The target is a HigA family addiction module antidote protein from Azospira, and the sequence used may be one domain of it.

Target sequence: MEKSGQPTQRNQAPSGPAGNGHLLDEISPGEILLEEFMKPSGLSRAELARRTGLSASLVSKIVSGNSSITSNSAAKLAGYFSTSPAMWLNLQREYRKRLARSQI

Starting antibody Fv: VH: EVQLVQSGAEVKKPGESLRISCKGSGYTSAVYTITWVRQMPGKGLEWMGRIFLFFPDTNYSPSFQGHVTISADKSISTAYLQWSSLKASDTAMYYCARLSPNFLQYFAYWGQGTLVTVSS VL: DIQMTQSPSSLSASVGDRVTITCRASQSNLIDFNWYQQKPGKAPKLLIYAATSSPSGVPSRFSGSGSGTDFTLTISSLQPEDFATYYCQQHNPGGWFTFGQGTKVEIK

Computed backbone of the complex, before any changes:
């Protein structure tokens, strides 16, 4: 996959959510939220905000990669999508590590 | 169409291990979650826990945490429910289920059930 | 931990009767609330979602109402195929799902 101005790879069709572990490591947690959770469920950013109790502004920032997933937002996402909160926090932590390495 | 096909009925003795399976098919997108539900003879439905197939993330009901293991093999779209040491009280019907693909959180698809009988 | 208490646990009724089943949640912060029908030897089937909404293919005699902690399933005119066990189910912010204990509807 190709993305403008980033060392990350573009999302590709043969790598559906279940088979795309390596690409998930290079994609922001917000892209995972949008592509693997929201789009398949038909959830808009506004509807996700209503369902989770997160503000629409925060949802937009998370999805665009302009805000981190914190313990509060992880808990609310986990409640709605029936994940563990740790899943979201681990995605965020690993993304932060990769960004730190690639900023050289 | 989405289908969930479970492994066949099991007759076991206390102390034996067991793994039962739930295979999903008939979908064109990622599987969201596979949930396990217990129904003891003559009793109601009990949510045991769930797993995401594409993110092997598992969440258990507090009542079942540490008593069963839920796992998955995403390459064959299969979730598993496993006991390391069965008890007579594990005798029950076990269903797998999937949440709706829309944003509403209900169990839209159910497997046919796997009857597990544990007796001396 | 959220408990879902259905009332009654069982009832006997005749074809044509109006049947009302209630479900009370121990807390009011539910994300979603649903009703299922289960016939002997069969998997549960969704009957009502989002407390009040009917899926395609569910007869109009089934309706759901309520909010907060108190929910009701109504069968306006009981049919022979409606003799079954009914379960309420909730989804809460902790990411857990809980079913009520069930209400068995039997022929009188």
């Amino acid at each position: 996959m190709e993305k403008s101005g980033q060392p990350t790879q573009r999302n590709q069709a043969p790598s559906g959510p279940a088979g795309n572990g390596h690409l998930l490591d290079e994609i922001s947690p917000g892209e995972i939220l949008l592509e693997e959770f929201m789009k398949p469920s038909g959830l808009s950013r506004a509807e996700l905000a209503r369902r989770t109790g997160l503000s629409a502004s925060l949802v937009s920032k998370i999805v665009s990669g302009n805000s981190s997933i914190t313990s509060n937002s992880a808990a609310k996402l986990a409640g709605y999508f029936s994940t563990s909160p740790a899943m979201w926090l681990n995605l965020q932590r690993e993304y932060r590590k990769r960004l730190a390495r690639s900023q050289i | 169409e989405v289908q969930l096909v479970q492994s066949g009925a099991e007759v076991k003795k206390p102390g034996e291990s067991l793994r039962i399976s739930c295979k999903g098919s008939g979908y064109t997108s990622a599987v969201y979650t596979i949930t396990w539900v217990r129904q003891m003879p003559g009793k109601g439905l009990e949510w045991m826990g769930r797993i995401f197939l594409f993110f092997p993330d598992t969440n258990y009901s507090p009542s079942f945490q540490g008593h069963v293991t839920i796992s998955a093999d995403k390459s064959i779209s299969t979730a598993y429910l496993q006991w390391s040491s069965l008890k007579a009280s594990d005798t029950a019907m076990y269903y797998c289920a999937r949440l709706s693909p829309n944003f509403l959180q209900y169990f839209a698809y159910w497997g046919q059930g796997t009857l597990v009988t544990v007796s001396s | 931990d959220i408990q879902m208490t259905q009332s009654p646990s069982s009832l006997s009724a005749s074809v044509g009767d109006r049947v009302t089943i209630t479900c009370r949640a121990s807390q009011s912060n539910l994300i979603d609330f649903n009703w299922y029908q289960q016939k002997p030897g069969k998997a549960p089937k969704l009957l009502i979602y989002a407390a009040t909404s009917s899926p395609s293919g569910v007869p109009s005699r089934f309706s759901g109402s309520g909010s907060g902690t108190d929910f009701t399933l109504t069968i306006s005119s009981l049919q022979p195929e409606d003799f079954a066990t009914y379960y309420c189910q909730q989804h809460n912010p902790g990411g857990w799902f809980t079913f009520g204990q069930g209400t068995k509807v039997e022929i009188k």

The site combines helical residues, including E36, F37, R51, Y80 and M87, with a loop running from S82 to S84. Binder residues are labelled heavy-chain or light-chain and numbered sequentially along each chain; residues without a chain label belong to the target. All structures and binding effects here are computed, not measured. Each variant is built on the baseline, the best design so far.

## Variant 1: heavy-chain 32 and 57

Q: Heavy-chain Y32 has no steady target contact, while heavy-chain D57 hydrogen-bonds to S84 and lies against T83 and M87. Would heavy-chain Y32D + D57L be preferred over the starting baseline?

A: No, the baseline is predicted to bind better. The variant has no reliable pose. Leucine's side chain cannot hydrogen-bond to S84, a plausible cause, though either replacement could contribute.

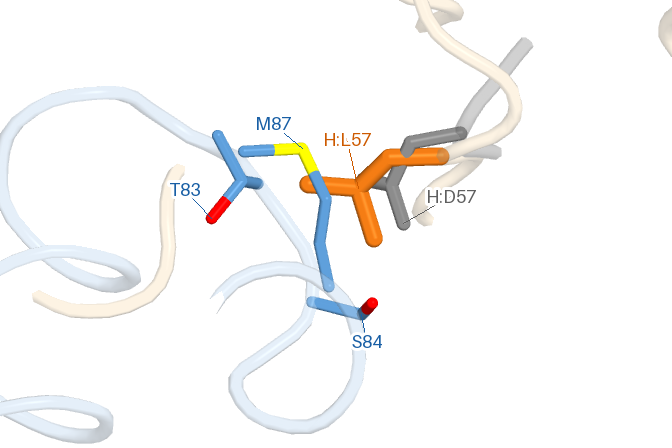
Heavy-chain D57L is overlaid on the earlier pose near T83, S84 and M87, with the old side chain gray, the new one orange and target residues blue. These views use one predicted model apiece and draw its polar contacts as dashes; the description keeps to bonds found in a majority of the models.

## Variant 2: heavy-chain 54 and 104

Q: Heavy-chain F54 rests against E36, and heavy-chain L104 grazes R51 and Y80. Which way does heavy-chain F54R + L104Y shift affinity?

A: Sharply upward, by prediction, making this the baseline. Heavy-chain R54 forms a salt bridge with E36, and heavy-chain Y104 settles against R51. Both pairings make chemical sense: a positive charge meets a carboxylate, and an aromatic ring meets arginine. Their separate shares are unknown.

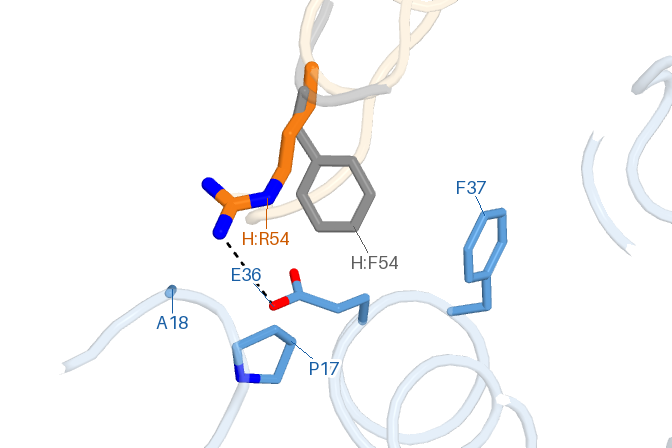
Heavy-chain F54R is shown with E36 and F37.

## Variant 3: heavy-chain 52, light-chain 97

Q: Heavy-chain F52 contacts F37 and T83, while light-chain F97 skims S82. How does heavy-chain F52R + light-chain F97Y change binding?

A: It severely erodes predicted binding, and no dependable pose emerges. Putting a charge against the hydrophobic F37 may be costly, although the added light-chain hydroxyl cannot be cleared.

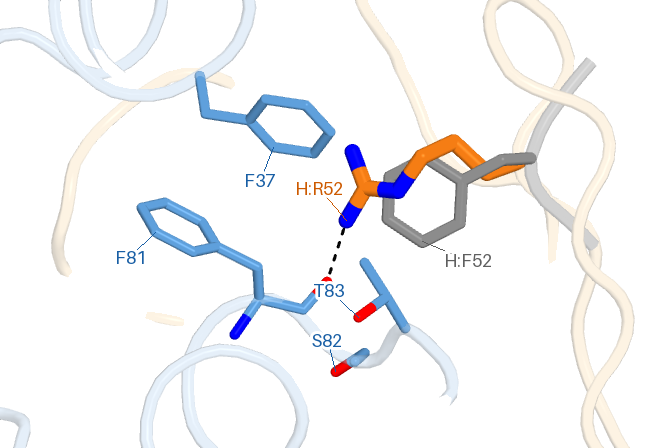
Heavy-chain F52R is shown with F37, F81, S82 and T83.

## Variant 4: heavy-chain 103 and 104

Q: Heavy-chain F103 lies against L43, E47 and R51, with backbone hydrogen bonds to S41 and Y80. Heavy-chain Y104 contacts R51. Would heavy-chain F103G + Y104F be preferred?

A: No, the baseline is predicted to bind far better. Heavy-chain F104 still meets R51, but glycine keeps only the Y80 bond, and light-chain D32 loses its salt bridge to R51. Emptying the space beside L43 and E47 is the likelier problem.

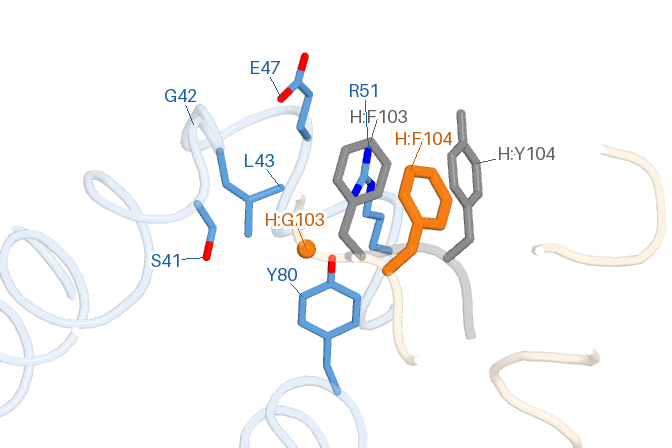
Heavy-chain F103G + Y104F is shown with S41, L43, E47, R51 and Y80.

## Variant 5: heavy-chain 57 and 59

Q: Heavy-chain D57 bonds to the backbone and side chain of S84, while heavy-chain N59 brushes S82 and T83. Which way does heavy-chain D57N + N59Q move affinity?

A: Downward; predicted affinity drops steeply, and the pose is uncertain. Asparagine matches aspartate in size but trades a charged acceptor oxygen for a donor group, which may suit S84 poorly. The longer glutamine could also interfere.

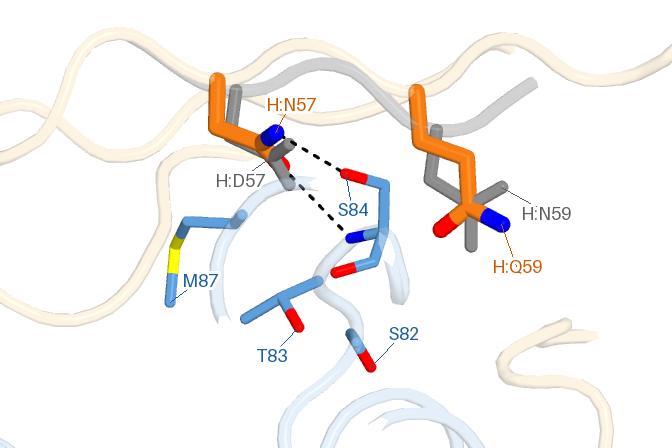
Heavy-chain D57N + N59Q is shown with S82, T83, S84 and M87.

## Variant 6: heavy-chain 55, light-chain 32

Q: Heavy-chain F55 touches E36 and F37, and light-chain D32 forms a salt bridge with R51. What does heavy-chain F55L + light-chain D32G do to binding?

A: It greatly weakens modelled binding and leaves no trustworthy pose. Glycine cannot pair with R51, and leucine offers F37 less surface than a ring. Either loss might explain the result.

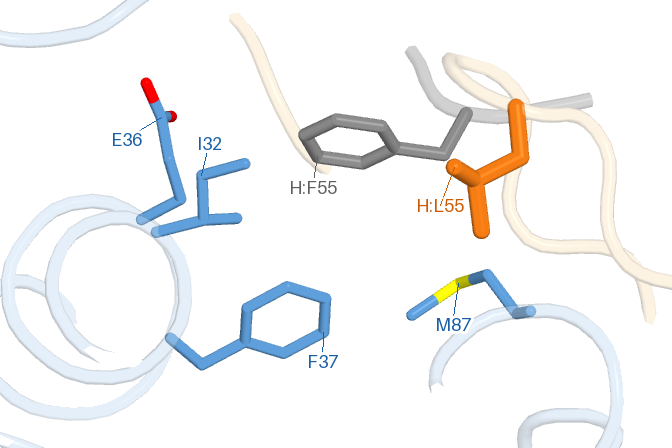
Heavy-chain F55L is overlaid on the earlier pose near I32, E36, F37 and M87.

## Variant 7: heavy-chain 54 and 57

Q: Heavy-chain R54 pairs with E36, and heavy-chain D57 bonds to S84. Would heavy-chain R54E + D57M engage the target better?

A: No, predictions strongly favor the baseline, and the variant cannot be placed reliably. Glutamate would be expected to repel E36, while methionine gives up the side-chain bonding to S84.

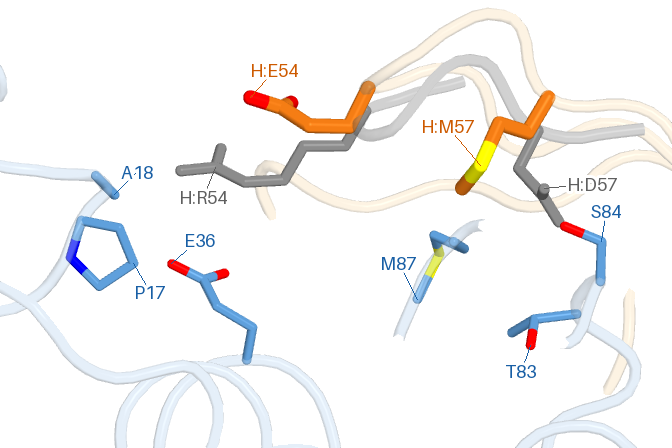
Heavy-chain R54E + D57M is overlaid on the earlier pose near E36, T83, S84 and M87.

## Variant 8: heavy-chain 101, light-chain 93

Q: Heavy-chain P101 grazes P40 and S41, and light-chain P93 grazes G79. Where does heavy-chain P101A + light-chain P93Y take affinity?

A: Far downward, by prediction. Alanine stays marginal and tyrosine reaches T52, but heavy-chain F103 loses its S41 bond and light-chain H91 its Y80 bond. Replacing both prolines may reshape the loops, though the contacts do not clearly explain so large a drop.

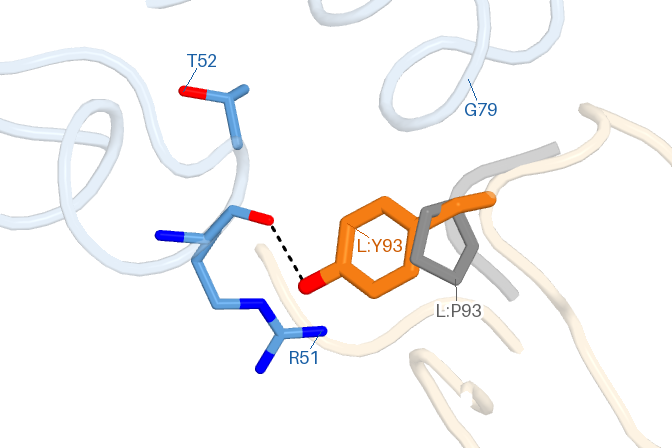
Light-chain P93Y is shown with R51, T52 and G79.

## Variant 9: heavy-chain 101, light-chain 95

Q: Heavy-chain P101 sits at the edge of P40 and S41, while the light-chain G95 backbone bonds to S82. How does heavy-chain P101G + light-chain G95N affect binding?

A: It erodes predicted binding heavily. The new glycine bonds to S41, and asparagine touches S82 and bonds to the T83 backbone. These gains do not explain the outcome; a floppier heavy-chain loop or a strained light-chain turn might.

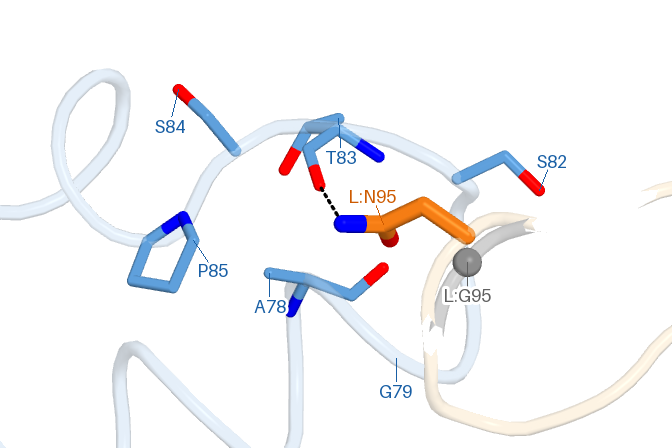
Light-chain G95N is shown near S82, T83 and S84, with the old binder overlaid on the new pose.

## Variant 10: heavy-chain 52, light-chain 94

Q: Heavy-chain F52 contacts F37 and T83, and light-chain G94 skims G79. Would heavy-chain F52L + light-chain G94Y be preferred?

A: Yes, it is predicted to bind better and becomes the baseline. Leucine keeps the F37 contact, while tyrosine remains peripheral. Heavy-chain F55 now reaches L91, and light-chain F97 meets S82. A smaller hydrophobic residue may let its neighbors settle closer, but neither replacement is isolated.

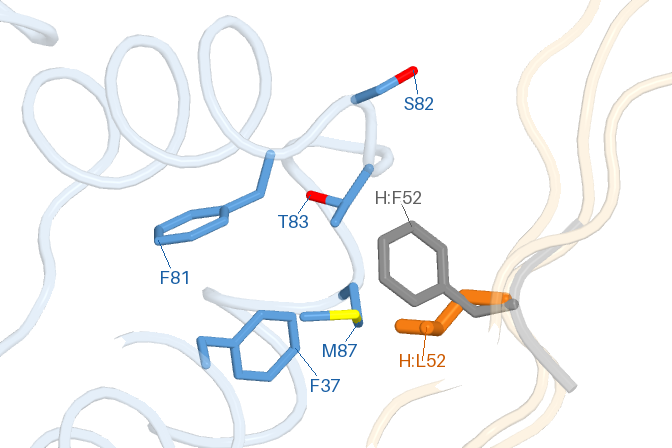
Heavy-chain F52L is shown with F37, T83 and M87.

## Variant 11: heavy-chain 57, light-chain 97

Q: Heavy-chain D57 bonds to S84 between T83 and M87, and light-chain F97 rests against S82. Which direction does heavy-chain D57Y + light-chain F97N push affinity?

A: Downward; a large drop is expected, with no credible pose. Tyrosine is probably too bulky to reproduce aspartate's close bonding, and asparagine removes the ring beside S82.

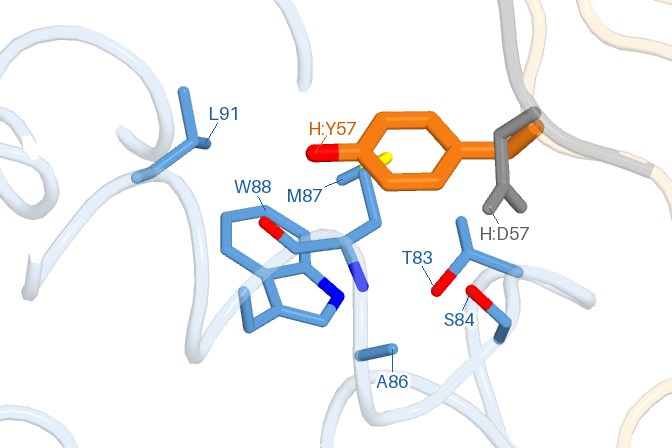
Heavy-chain D57Y is overlaid on the earlier pose near T83, S84 and M87.

## Variant 12: heavy-chain 55 and 104

Q: Heavy-chain F55 nestles against F37, M87 and L91, while heavy-chain Y104 now only brushes R51. How does heavy-chain F55Y + Y104K change binding?

A: It weakens predicted binding. Tyrosine keeps the same hydrophobic partners, but lysine brings a positive charge close to R51. Repulsion is the more evident explanation, though the new hydroxyl may also carry a cost.

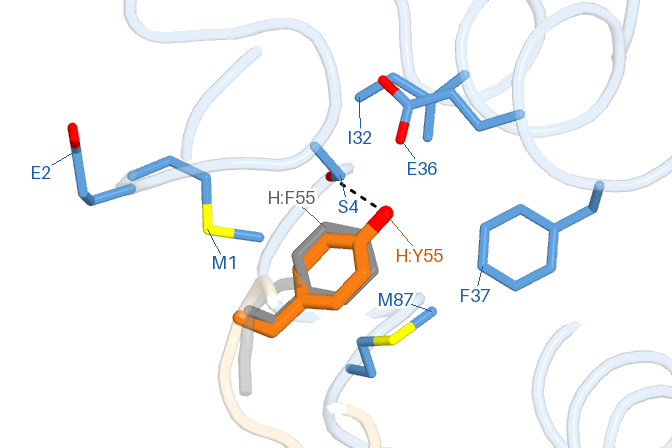
Heavy-chain F55Y is shown with I32, E36, F37 and M87.

## Variant 13: heavy-chain 50 and 57

Q: Heavy-chain R50 hydrogen-bonds to S82 and touches T83, while heavy-chain D57 bonds to S84. Would heavy-chain R50K + D57L be preferred?

A: No, the baseline is far ahead in predicted binding, and the variant's pose is unresolved. Lysine keeps the charge but lacks arginine's broad array of donors, and leucine is nonpolar. Together they probably loosen the hold on this loop.

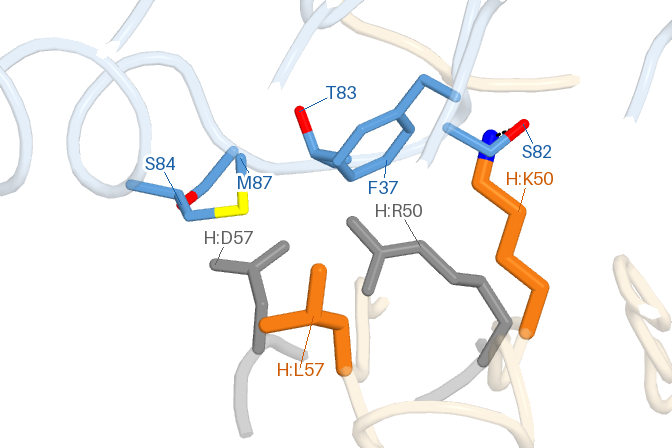
Heavy-chain R50K + D57L is shown with S82, T83, S84 and M87.

## Variant 14: heavy-chain 101 and 103

Q: Heavy-chain P101 skims P40 and S41. Heavy-chain F103 contacts L43, E47 and R51 and bonds through its backbone to S41 and Y80. Which way does heavy-chain P101R + F103Y shift affinity?

A: Upward; affinity likely rises in the model, and this becomes the baseline. Arginine bonds to the F81 backbone. Tyrosine keeps the ring contacts and the Y80 bond, with a backbone bond to R51 instead of S41. Heavy-chain N102 also gains a bond to Y80, and light-chain I31 one to R51. Arginine's reach may supply what alanine and glycine could not, but the credit cannot be divided.

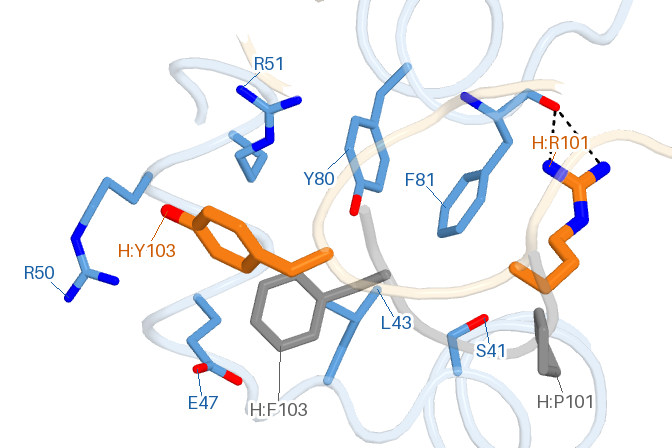
Heavy-chain P101R + F103Y is shown with L43, E47, R51, Y80 and F81.

## Variant 15: heavy-chain 105, light-chain 91

Q: Heavy-chain Q105 grazes Y80, while light-chain H91 lies against Y80 and bonds to G79 and S82. What does heavy-chain Q105D + light-chain H91K do to binding?

A: It sharply erodes modelled binding. Aspartate bonds to S82 and lysine to the G79 and Y80 backbones, but the bonds from heavy-chain N102 and light-chain I31 disappear. The new bonds may not repay the cost of partly burying charged groups.

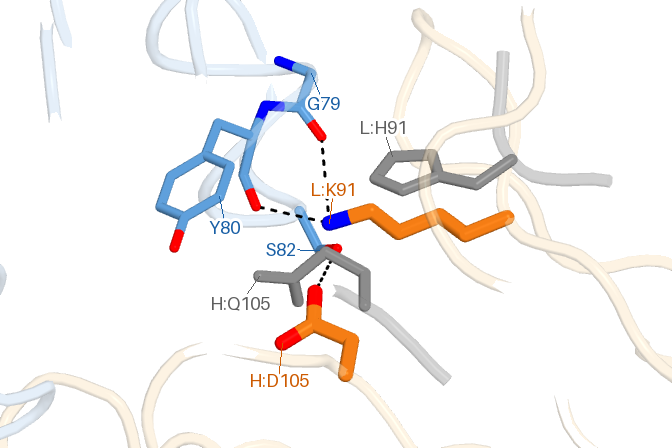
Heavy-chain Q105D + light-chain H91K is shown with G79, Y80 and S82.

## Variant 16: heavy-chain 102 and 103

Q: The heavy-chain N102 backbone bonds to Y80, and heavy-chain Y103 spans L43, E47 and R51. Would heavy-chain N102L + Y103L be preferred?

A: No, the baseline is predicted to bind better. Heavy-chain L102 only brushes S41 and Y80. Heavy-chain L103 keeps its backbone bonds and E47 contact but no longer packs against L43 or R51, suggesting that a ring fills this space better.

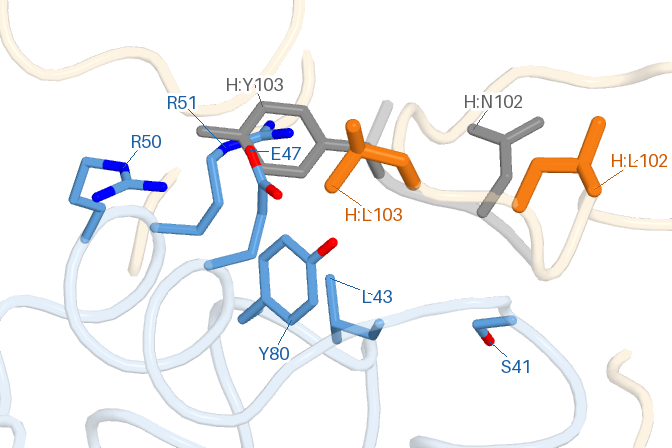
Heavy-chain N102L + Y103L is shown with S41, L43, E47, R51 and Y80.

## Variant 17: heavy-chain 102, light-chain 92

Q: Heavy-chain N102 bonds to Y80, and light-chain N92 skims G79. Where does heavy-chain N102T + light-chain N92D move affinity?

A: In neither direction; predicted affinity is about unchanged, so the baseline stays. Threonine keeps the backbone bond, and aspartate remains marginal. Neither original side chain appears essential.

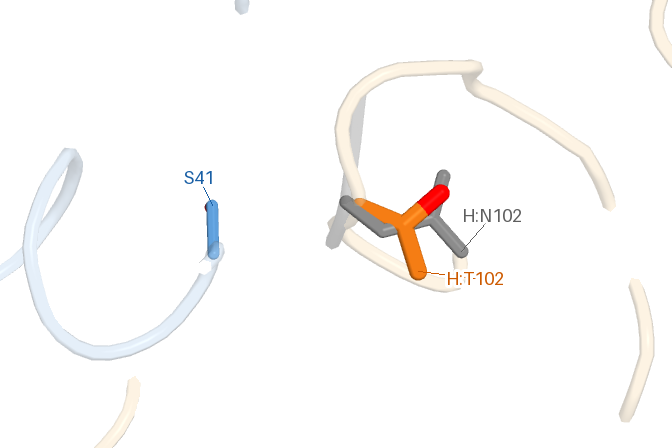
Heavy-chain N102T is shown with S41.

## Variant 18: light-chain 55 and 91

Q: Light-chain P55 makes no lasting target contact, while light-chain H91 engages G79, Y80 and S82. How does light-chain P55Q + H91K change binding?

A: It leaves predicted binding about as is, and the baseline stays. Glutamine makes no steady contact either, and lysine lies against Y80 and bonds to its backbone. Since lysine is tolerated here, variant 15's drop more likely reflects heavy-chain Q105D or that particular pairing.

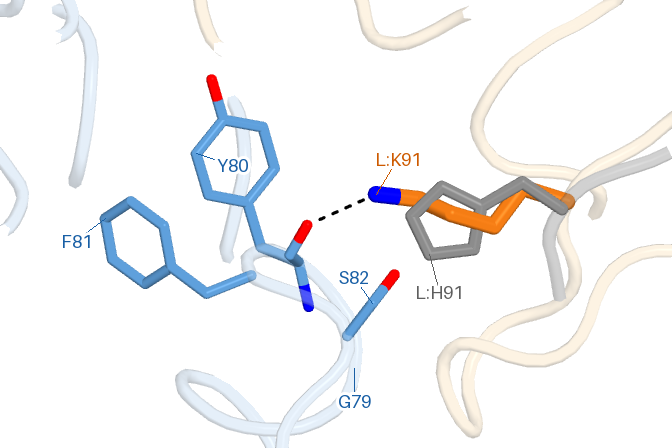
Light-chain H91K is shown with G79, Y80, F81 and S82.

## What this target wants

The best design is variant 14, carrying heavy-chain F52L + F54R + P101R + F103Y + L104Y and light-chain G94Y. It is predicted to bind far better than the start, with a confidently modelled interface.

Final sequence: VH: EVQLVQSGAEVKKPGESLRISCKGSGYTSAVYTITWVRQMPGKGLEWMGRILLRFPDTNYSPSFQGHVTISADKSISTAYLQWSSLKASDTAMYYCARLSRNYYQYFAYWGQGTLVTVSS VL: DIQMTQSPSSLSASVGDRVTITCRASQSNLIDFNWYQQKPGKAPKLLIYAATSSPSGVPSRFSGSGSGTDFTLTISSLQPEDFATYYCQQHNPYGWFTFGQGTKVEIK

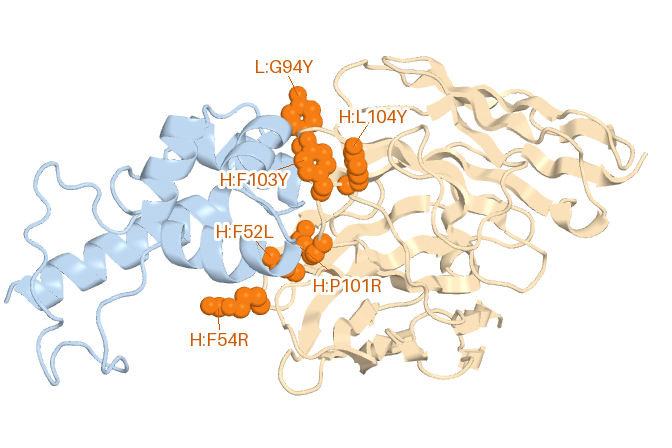
The final complex is shown with the target pale blue, the binder pale orange and side chains that differ from the start as orange spheres.

Because replacements come in pairs, residue-level lessons are inferences. At the S82 to S84 loop, the predictions favor hydrogen bonding from heavy-chain R50 and D57. Every variant replacing that aspartate loses a reliable pose. Around F37, M87 and L91, they favor hydrophobic side chains, with leucine at heavy-chain 52 and phenylalanine at heavy-chain 55.

Charges are best matched with their opposites: heavy-chain R54 for E36 and light-chain D32 for R51. The predictions also favor aromatic rings at heavy-chain 103, across L43, E47 and R51, and at heavy-chain 104, beside R51. Heavy-chain R101 reaches the F81 backbone, while light-chain 91 can meet Y80 with histidine or lysine.

The predictions argue against like charges near E36 or R51, a charge against F37, shrinking heavy-chain 103, and aspartate at heavy-chain 105 alongside light-chain K91. New hydrogen bonds alone are a poor guide, since several variants gain them and still fall well behind in predicted binding.